A tryptophan in a loop, with an arginine close by on either side in the sequence, was the most distinctive residue of the target site on a peptidase C39-like domain-containing protein from Peptoniphilus. Variants of a 64-residue helical minibinder were ranked against this target.

Target sequence: MEKGLKLTQSHFIDIEGRYGFDQNALAGRWSRYHVDRSCGIAAMANLISYGRAQFVMSRGESFDLMDRILHYAPPRPWGIARPGILKTAVKAMNLPFSLDVLSGKVGSRKARPFIEKHLAHDRPVALLNTNHPHKAFRYHWVTITELLEEDGALMVRFSSWGRRYKLPYDLLLSDNTVYRALIALVPRKEQ

Starting binder sequence: SRRMLRRVAKRFLEDLEEKGIPFVDLNVEEIKERLRQFFIDNGIPYIENDVFIVIHIIDRILDE

Here is the predicted structure of the unmutated complex.
């Protein structure tokens, strides 16, 4: 394994000091239903903004992008759990990307090369856990920005709720899973 | 089995409709609790991961 893989933009996506998109910033603008279920929209916004090299933006610009994504990808009561909805949204928004997906019963060992591949190409990886030992990760999307080794242990850095976190890799990618999704946006080949 | 859990998913959705409960107004914790109770009320043994599997199946059904 490489010593570390991280995105070139150390601040990831800077939204007035936040580390990526924050679904809670929509409180008072969206219904409670949509705010509570929009982590997939926030994760997708992270992927789109990074892929378009839009690394700094205002809160208003961040709201506008999330509004657009919501229009094409309305969430279920458990949020967005099927990557097909996000793939359709990318097409409908006429974005110059294709969605690379790894989903199903995806354990930590299977997830790792997918994450490494995209980070090595300066592409963040959004991750959905459905079941998880920790309640905070159940039906929750995060956006992975870095893999690193710390004191001999593999760690993962990610954006969630517009904040920067670091956890042991095997904690975030718990092997107790019935369904997990990992996605990245890849520039569409003209070829 | 997956076939059994698919039947549970369809029956659960029918039960909510019969009760006039708007599925889209529930959050995921409310759906999980109602689904656990549905297993119990119908005498269907289950483990917690079955609840997550049924929700995934419901998600697929709603896309059809």
């Amino acid at each position: 394994m490489e010593k570390g893989l991280k995105l070139t933009q150390s601040h990831f996506i800077d939204i007035e000091g936040r580390y990526g998109f924050d679904q809670n910033a929509l409180a008072g603008r969206w219904s409670r239903y949509h705010v509570d279920r929009s982590c997939g929209i926030a994760a997708m916004a992270n992927l789109i903004s990074y892929g378009r090299a839009q690394f700094v933006m205002s809160r208003g610009e961040s709201f506008d992008l999330m509004d657009r994504i919501l229009h094409y990808a309305p969430p279920r009561p458990w949020g967005i759990a099927r990557p097909g909805i996000l793939k359709t949204a990318v097409k409908a928004m006429n974005l110059p990307f294709s969605l690379d997906v790894l989903s199903g019963k995806v354990g930590s060992r299977k997830a790792r090369p997918f994450i490494e591949k995209h980070l090595a190409h300066d592409r963040p990886v959004a991750l959905l856990n459905t079941n998880h030992p920790h309640k905070a990760f159940r039906y929750h999307w995060v956006t992975i920005t870095e893999l690193l080794e710390e004191d001999g242990a593999l760690m993962v850095r990610f954006s969630s709720w517009g904040r920067r976190y670091k956890l042991p890799y095997d904690l975030l990618l718990s092997d107790n899973t019935v369904y997990r999704a990992l996605i990245a946006l890849v520039p569409r080949k003209e070829q | 089995s997956r076939r059994m859990l698919r039947r549970v998913a369809k029956r659960f959705l029918e039960d909510l409709e019969e009760k006039g409960i708007p599925f889209v107004d529930l959050n995921v914790e409310e759906i999980k609790e109602r689904l656990r109770q549905f297993f119990i009320d119908n005498g269907i043994p289950y483990i917690e991961n079955d609840v997550f599997i049924v929700i995934h199946i419901i998600d697929r059904i709603l896309d059809e």

All structures and effects described here came from computation, and none was measured in the laboratory. Each candidate was made from, and compared with, the reference, meaning the best design up to that point. The starting binder, which could not be placed on the target with confidence, was the first reference.

## Candidate 1: F52S/I58R

With F52S/I58R, both in the binder's third helix, computed binding went down. Neither this candidate nor the reference had a reliable pose, so contacts could not explain the result. The edits exchanged hydrophobic side chains for a small polar one and a charged one, which may have left the helix with less surface to bury.

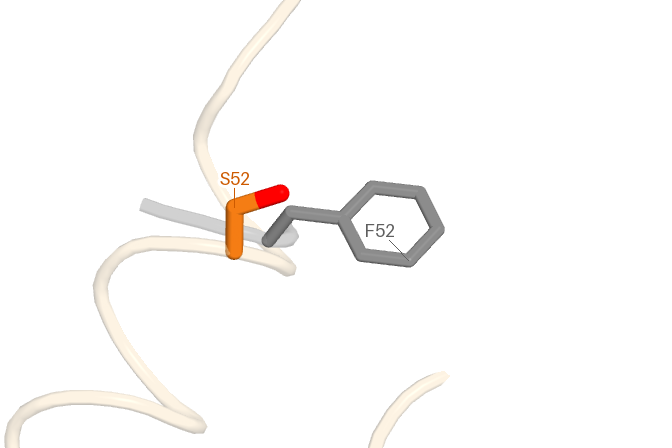
F52S, with the old binder laid onto the new pose, the old side chain in gray and the new in orange; target residues, otherwise blue, were too distant to be drawn. Throughout, dashed lines are the polar contacts of just the one model drawn; the text counts only contacts that most of the models share.

## Candidate 2: I55L

I55L, also in the third helix, was predicted to be deleterious, and the starting binder remained the reference. Leucine has the same size as isoleucine but branches farther from the backbone, so shape may have mattered. With both poses uncertain, no particular contact could be blamed.

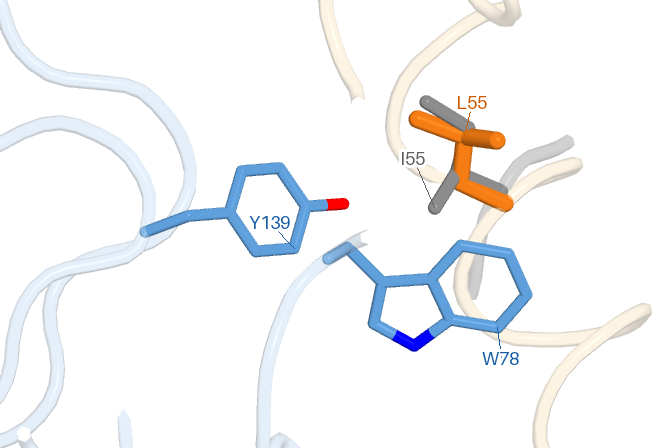
I55L beside target residues W78 and Y139.

## Candidate 3: K32Q

K32Q, in the second helix, sent computed binding sharply up. The binder now had a definite pose, in which Q32 only grazed target Y139. So slight a contact hardly explained so large a gain. More plausibly, the benefit came from removing a positive charge near target R138, on a surface rich in basic residues. This candidate became the reference.

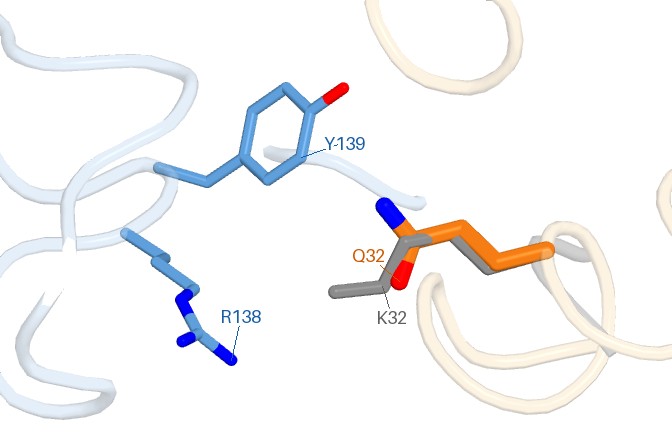
K32Q with target residues R138 and Y139.

## Candidate 4: F52Y/H56I

The third-helix pair F52Y/H56I was predicted to be beneficial, and both edits were carried forward. Y52 lay against target T130, N131 and Y139 just as phenylalanine had, while adding a hydroxyl that may have suited this partly polar patch. I56 kept the histidine's contact with target Y179 but no longer reached R82.

Hydrogen bonds also appeared elsewhere: from the backbone of binder L26 to target R37, from binder Q32 to target Y139, and from the backbone of binder D59 to target R76. The whole binder may have settled more closely, but this comparison alone could not divide the credit between the edits.

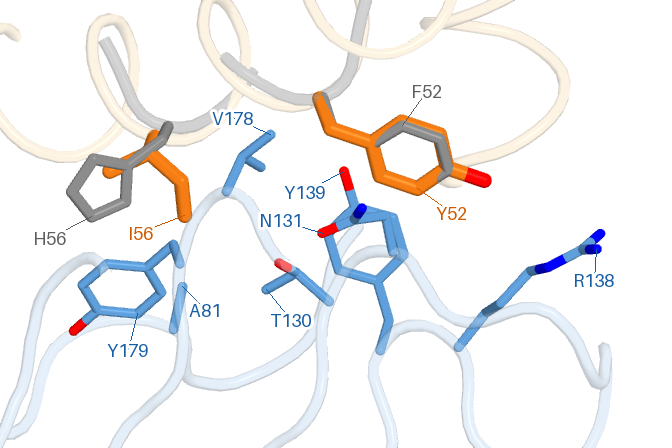
F52Y/H56I among target residues including T130, N131, Y139 and Y179.

## Candidate 5: Y46F

Y46F left computed binding about where it was, and the edit was not kept. Neither ring made a lasting contact with the target from this binder loop, which probably explained why the hydroxyl made little difference.

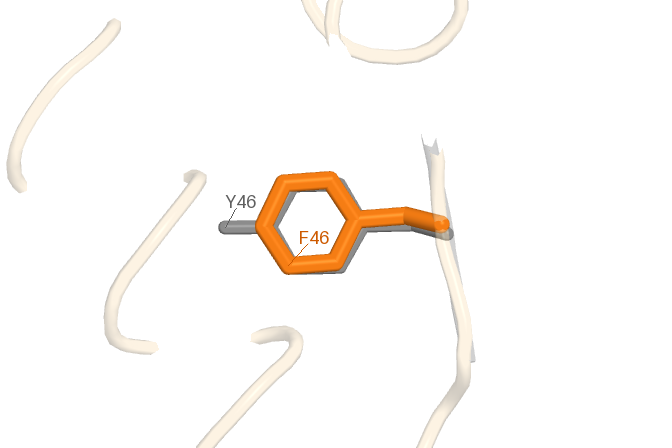
Y46F, with no target residue near enough to be drawn.

## Candidate 6: Y52A/I58Y

Computed binding fell steeply with Y52A/I58Y. In the reference, binder Y52 rested on target T130, N131 and Y139, and binder I58 on target W78. After these third-helix edits, the binder could no longer be placed reliably. Alanine removed a broad aromatic surface, while tyrosine may have been too bulky beside the tryptophan, and either could have caused the loss.

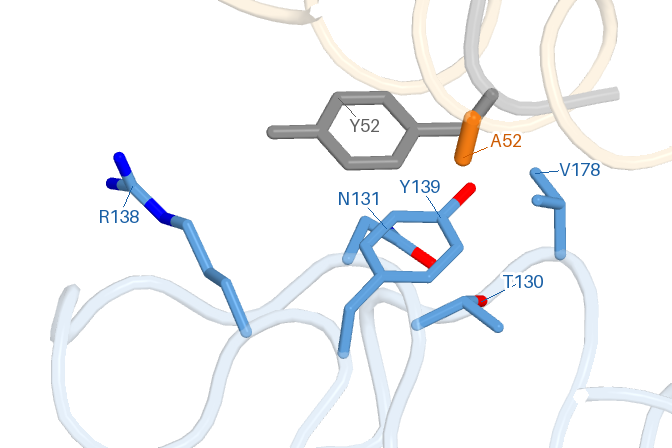
Y52A with target residues T130, N131, R138, Y139 and V178.

## Candidate 7: V24P/N49D

V24P/N49D was predicted to be neutral, so the reference stayed. In a binder loop, V24 had brushed target Y33 and P77, whereas P24 formed a backbone hydrogen bond to Y33, and neighboring F23 lost its packing against P77. In the third helix, D49 stayed against target V178 but gave up the asparagine's hydrogen bonds to N131 and N176, perhaps because aspartate lacks the amide's donor group. The gains and losses may have cancelled, or each may have mattered little.

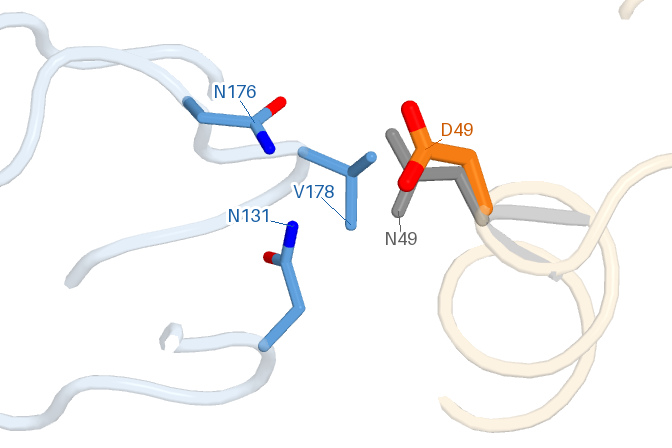
N49D beside target residues N131, N176 and V178.

## Candidate 8: F23L

The loop edit F23L raised computed binding and was carried into the reference. Phenylalanine had packed against target P77 and W78, whereas leucine only skimmed them, and the hydrogen bond from binder Q32 to target Y139 disappeared. These losses did not explain the gain. One possibility was that a smaller hydrophobic side chain let the surrounding binder residues fit more comfortably around the target loop.

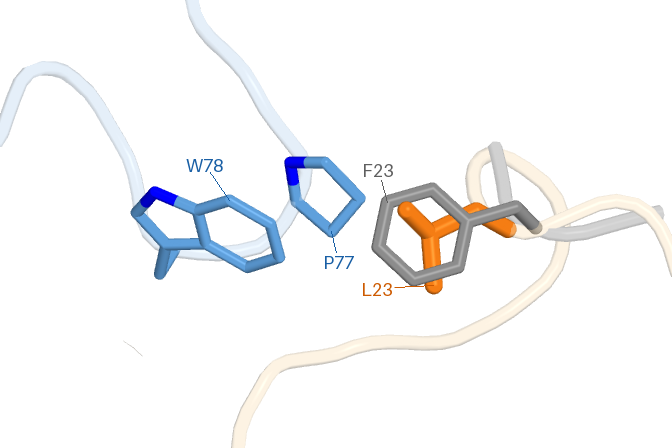
F23L next to target residues P77 and W78.

## Candidate 9: N49I/R60A

For N49I/R60A, in the third helix, the predicted effect was deleterious. I49 still touched target V178, but its nonpolar side chain could not hydrogen-bond to N131 or N176. A60 remained against target R82 and removed a positive charge that had sat close to it. That relief would be expected to help, so the lost polar contacts were a plausible cause, although neither edit was tested alone.

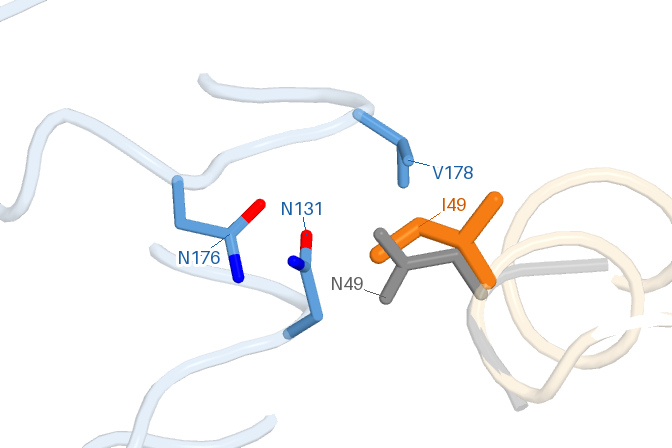
N49I with target residues N131, N176 and V178.

## Candidate 10: I56H

Restoring the original histidine with I56H was predicted to be neutral, and the reference kept isoleucine. H56 touched target R82 as well as Y179, while binder D59 lost its backbone hydrogen bond to target R76 and its salt bridge with R82. Position 56 thus appeared to accept either side chain. This suggested that F52Y had supplied most of the gain in candidate 4, although position 23 had changed in between.

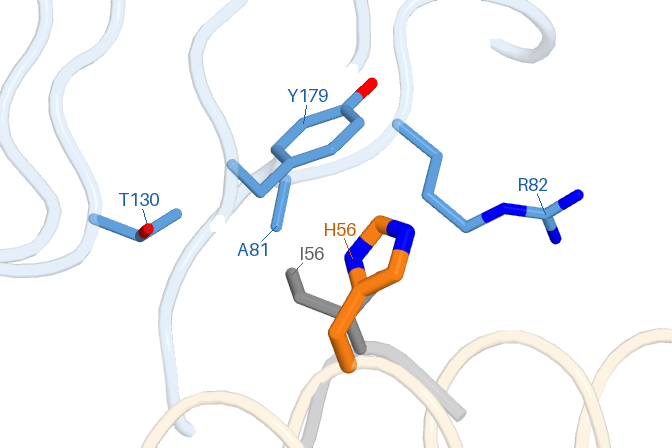
I56H among target residues A81, R82, T130 and Y179.

## Candidate 11: I31M/D63Q

I31M/D63Q brought a large drop in computed binding. In the second helix, M31 covered target P77 and W78 as isoleucine had. Near the end of the third helix, D63 had formed salt bridges with target R76 and R82, whereas uncharged Q63 offered only a hydrogen bond to R82.

Binder D59 also lost its salt bridge and backbone hydrogen bond to target R76, and binder N49 its hydrogen bond to target N176. Closer packing by binder L23 and a backbone hydrogen bond from binder V28, both with target P77, did not compensate. Weaker pairing with the arginines was the likeliest explanation, though a cost from methionine could not be excluded.

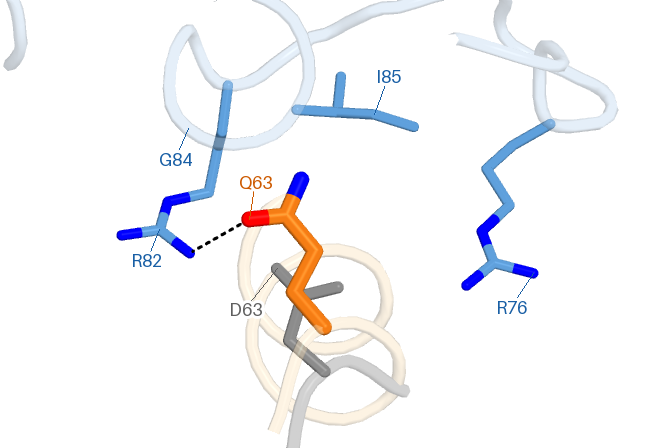
D63Q with target residues R76, R82, G84 and I85.

## Candidate 12: Q32K

When Q32K returned lysine to the second helix, computed binding went down. Glutamine had made only a glancing contact with target Y139, and lysine held no stable contact at all. Glutamine was therefore preferred even without the hydrogen bond it had lost in candidate 8. As in candidate 3, this pointed to a penalty for positive charge near target R138.

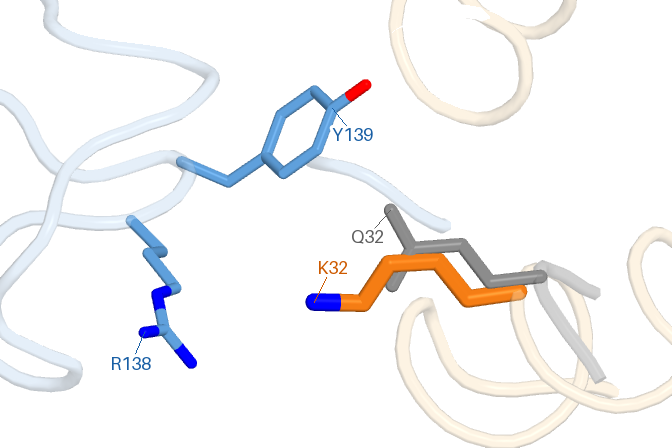
Q32K beside target residues R138 and Y139.

## Candidate 13: E29D/D59E

E29D/D59E, which preserved charge but altered side-chain lengths, was predicted to be deleterious. In the second helix, D29 retained the salt bridge with target K135. In the third, E59 still lay against target R76, W78 and R82 and hydrogen-bonded to W78, and it now bonded to the backbone of A81 and R82.

However, it lost the aspartate's salt bridges with R76 and R82 and the backbone hydrogen bond to R76. Binder N49 also lost its bond to target N176. The extra methylene at position 59 may have carried the carboxylate past its best position between the arginines, though the two edits were not separated.

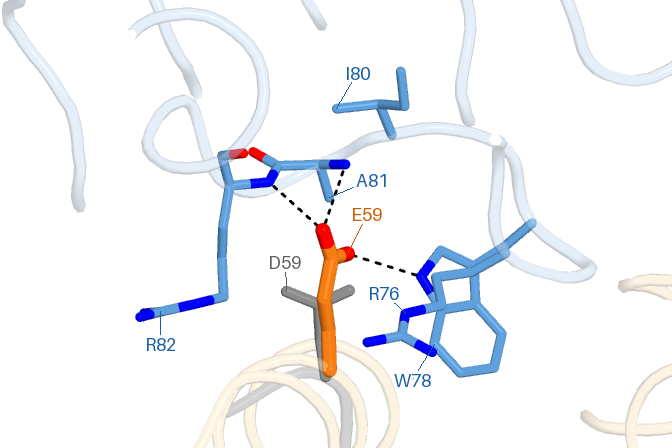
D59E among target residues R76, W78, I80, A81 and R82.

## Candidate 14: V28I/L62Y

V28I/L62Y was predicted to be strongly deleterious. I28, in the second helix, still met target W78 and Y139. Y62, in the third, kept the packing against target R76 and W78 and the backbone hydrogen bond to R76. The contact that disappeared was between binder I31 and target W78, which only partly explained so large a drop. Both edits added bulk around the tryptophan, and either may have crowded it.

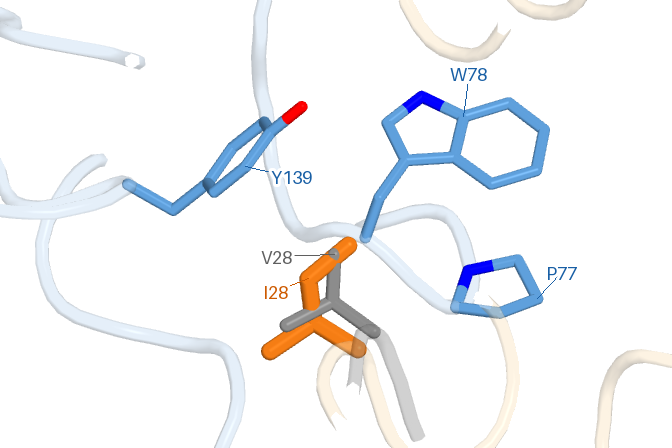
V28I with target residues P77, W78 and Y139.

## Candidate 15: L23E/I56M

With L23E/I56M, computed binding declined. In the binder loop, E23 pressed against target P77, which leucine had only skimmed along with W78. M56 reached target A81 and R82 in addition to Y179, and binder Y52 gained contact with target V178, but binder D59 lost its backbone hydrogen bond to target R76. Placing a carboxylate against nonpolar proline may have been costly, or methionine may have disturbed the arginine region.

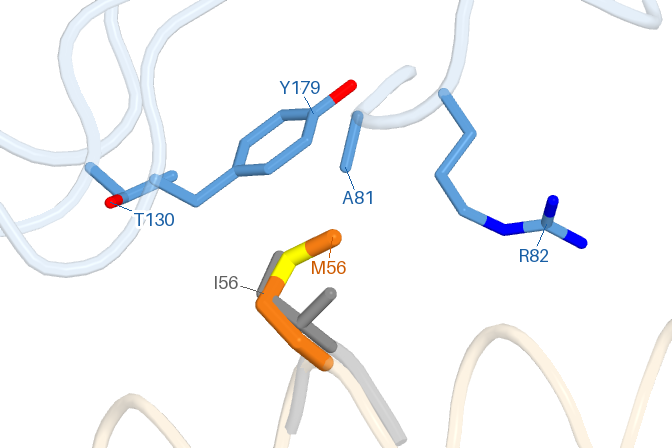
I56M among target residues A81, R82, T130 and Y179.

## What the predictions favored

The best design overall was candidate 8, carrying F23L/K32Q/F52Y/H56I. Its computed binding was far above that of the starting binder, and its interface was predicted with confidence.

Final binder sequence: SRRMLRRVAKRFLEDLEEKGIPLVDLNVEEIQERLRQFFIDNGIPYIENDVYIVIIIIDRILDE

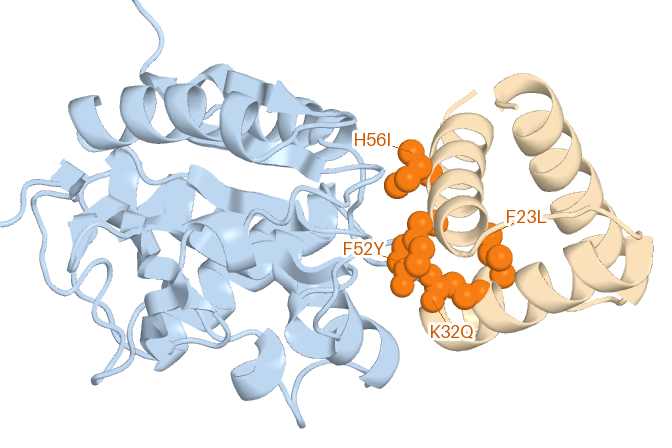
The whole final complex, with the target in pale blue, the binder in pale orange and the side chains that differed from the start as orange spheres.

The predictions favored a binder that surrounded target W78 with aliphatic side chains of moderate size: V28, I31, I55, I58 and L62. Beside them, the short acidic side chains of binder D59 and D63 paired with target R76 and R82, while binder E29 met target K135 and the backbone of binder L26 bonded to target R37.

On the adjoining patch, they favored an aromatic residue at binder position 52, probably best as tyrosine, against target T130, N131 and Y139. Binder N49 supplied an amide for target N131 and N176, and binder I53 and I56 covered target V178 and Y179, respectively. Leucine was preferred to phenylalanine at position 23, while positions 46 and 56 tolerated phenylalanine and histidine, respectively.

The clearest things to avoid, each shown by single edits, were lysine in place of glutamine at position 32 and, in the starting binder, leucine at 55. Paired edits argued less directly against adding bulk around target W78, removing the ring at binder position 52, lengthening the acid at 59, neutralizing the one at 63, or making position 49 nonpolar.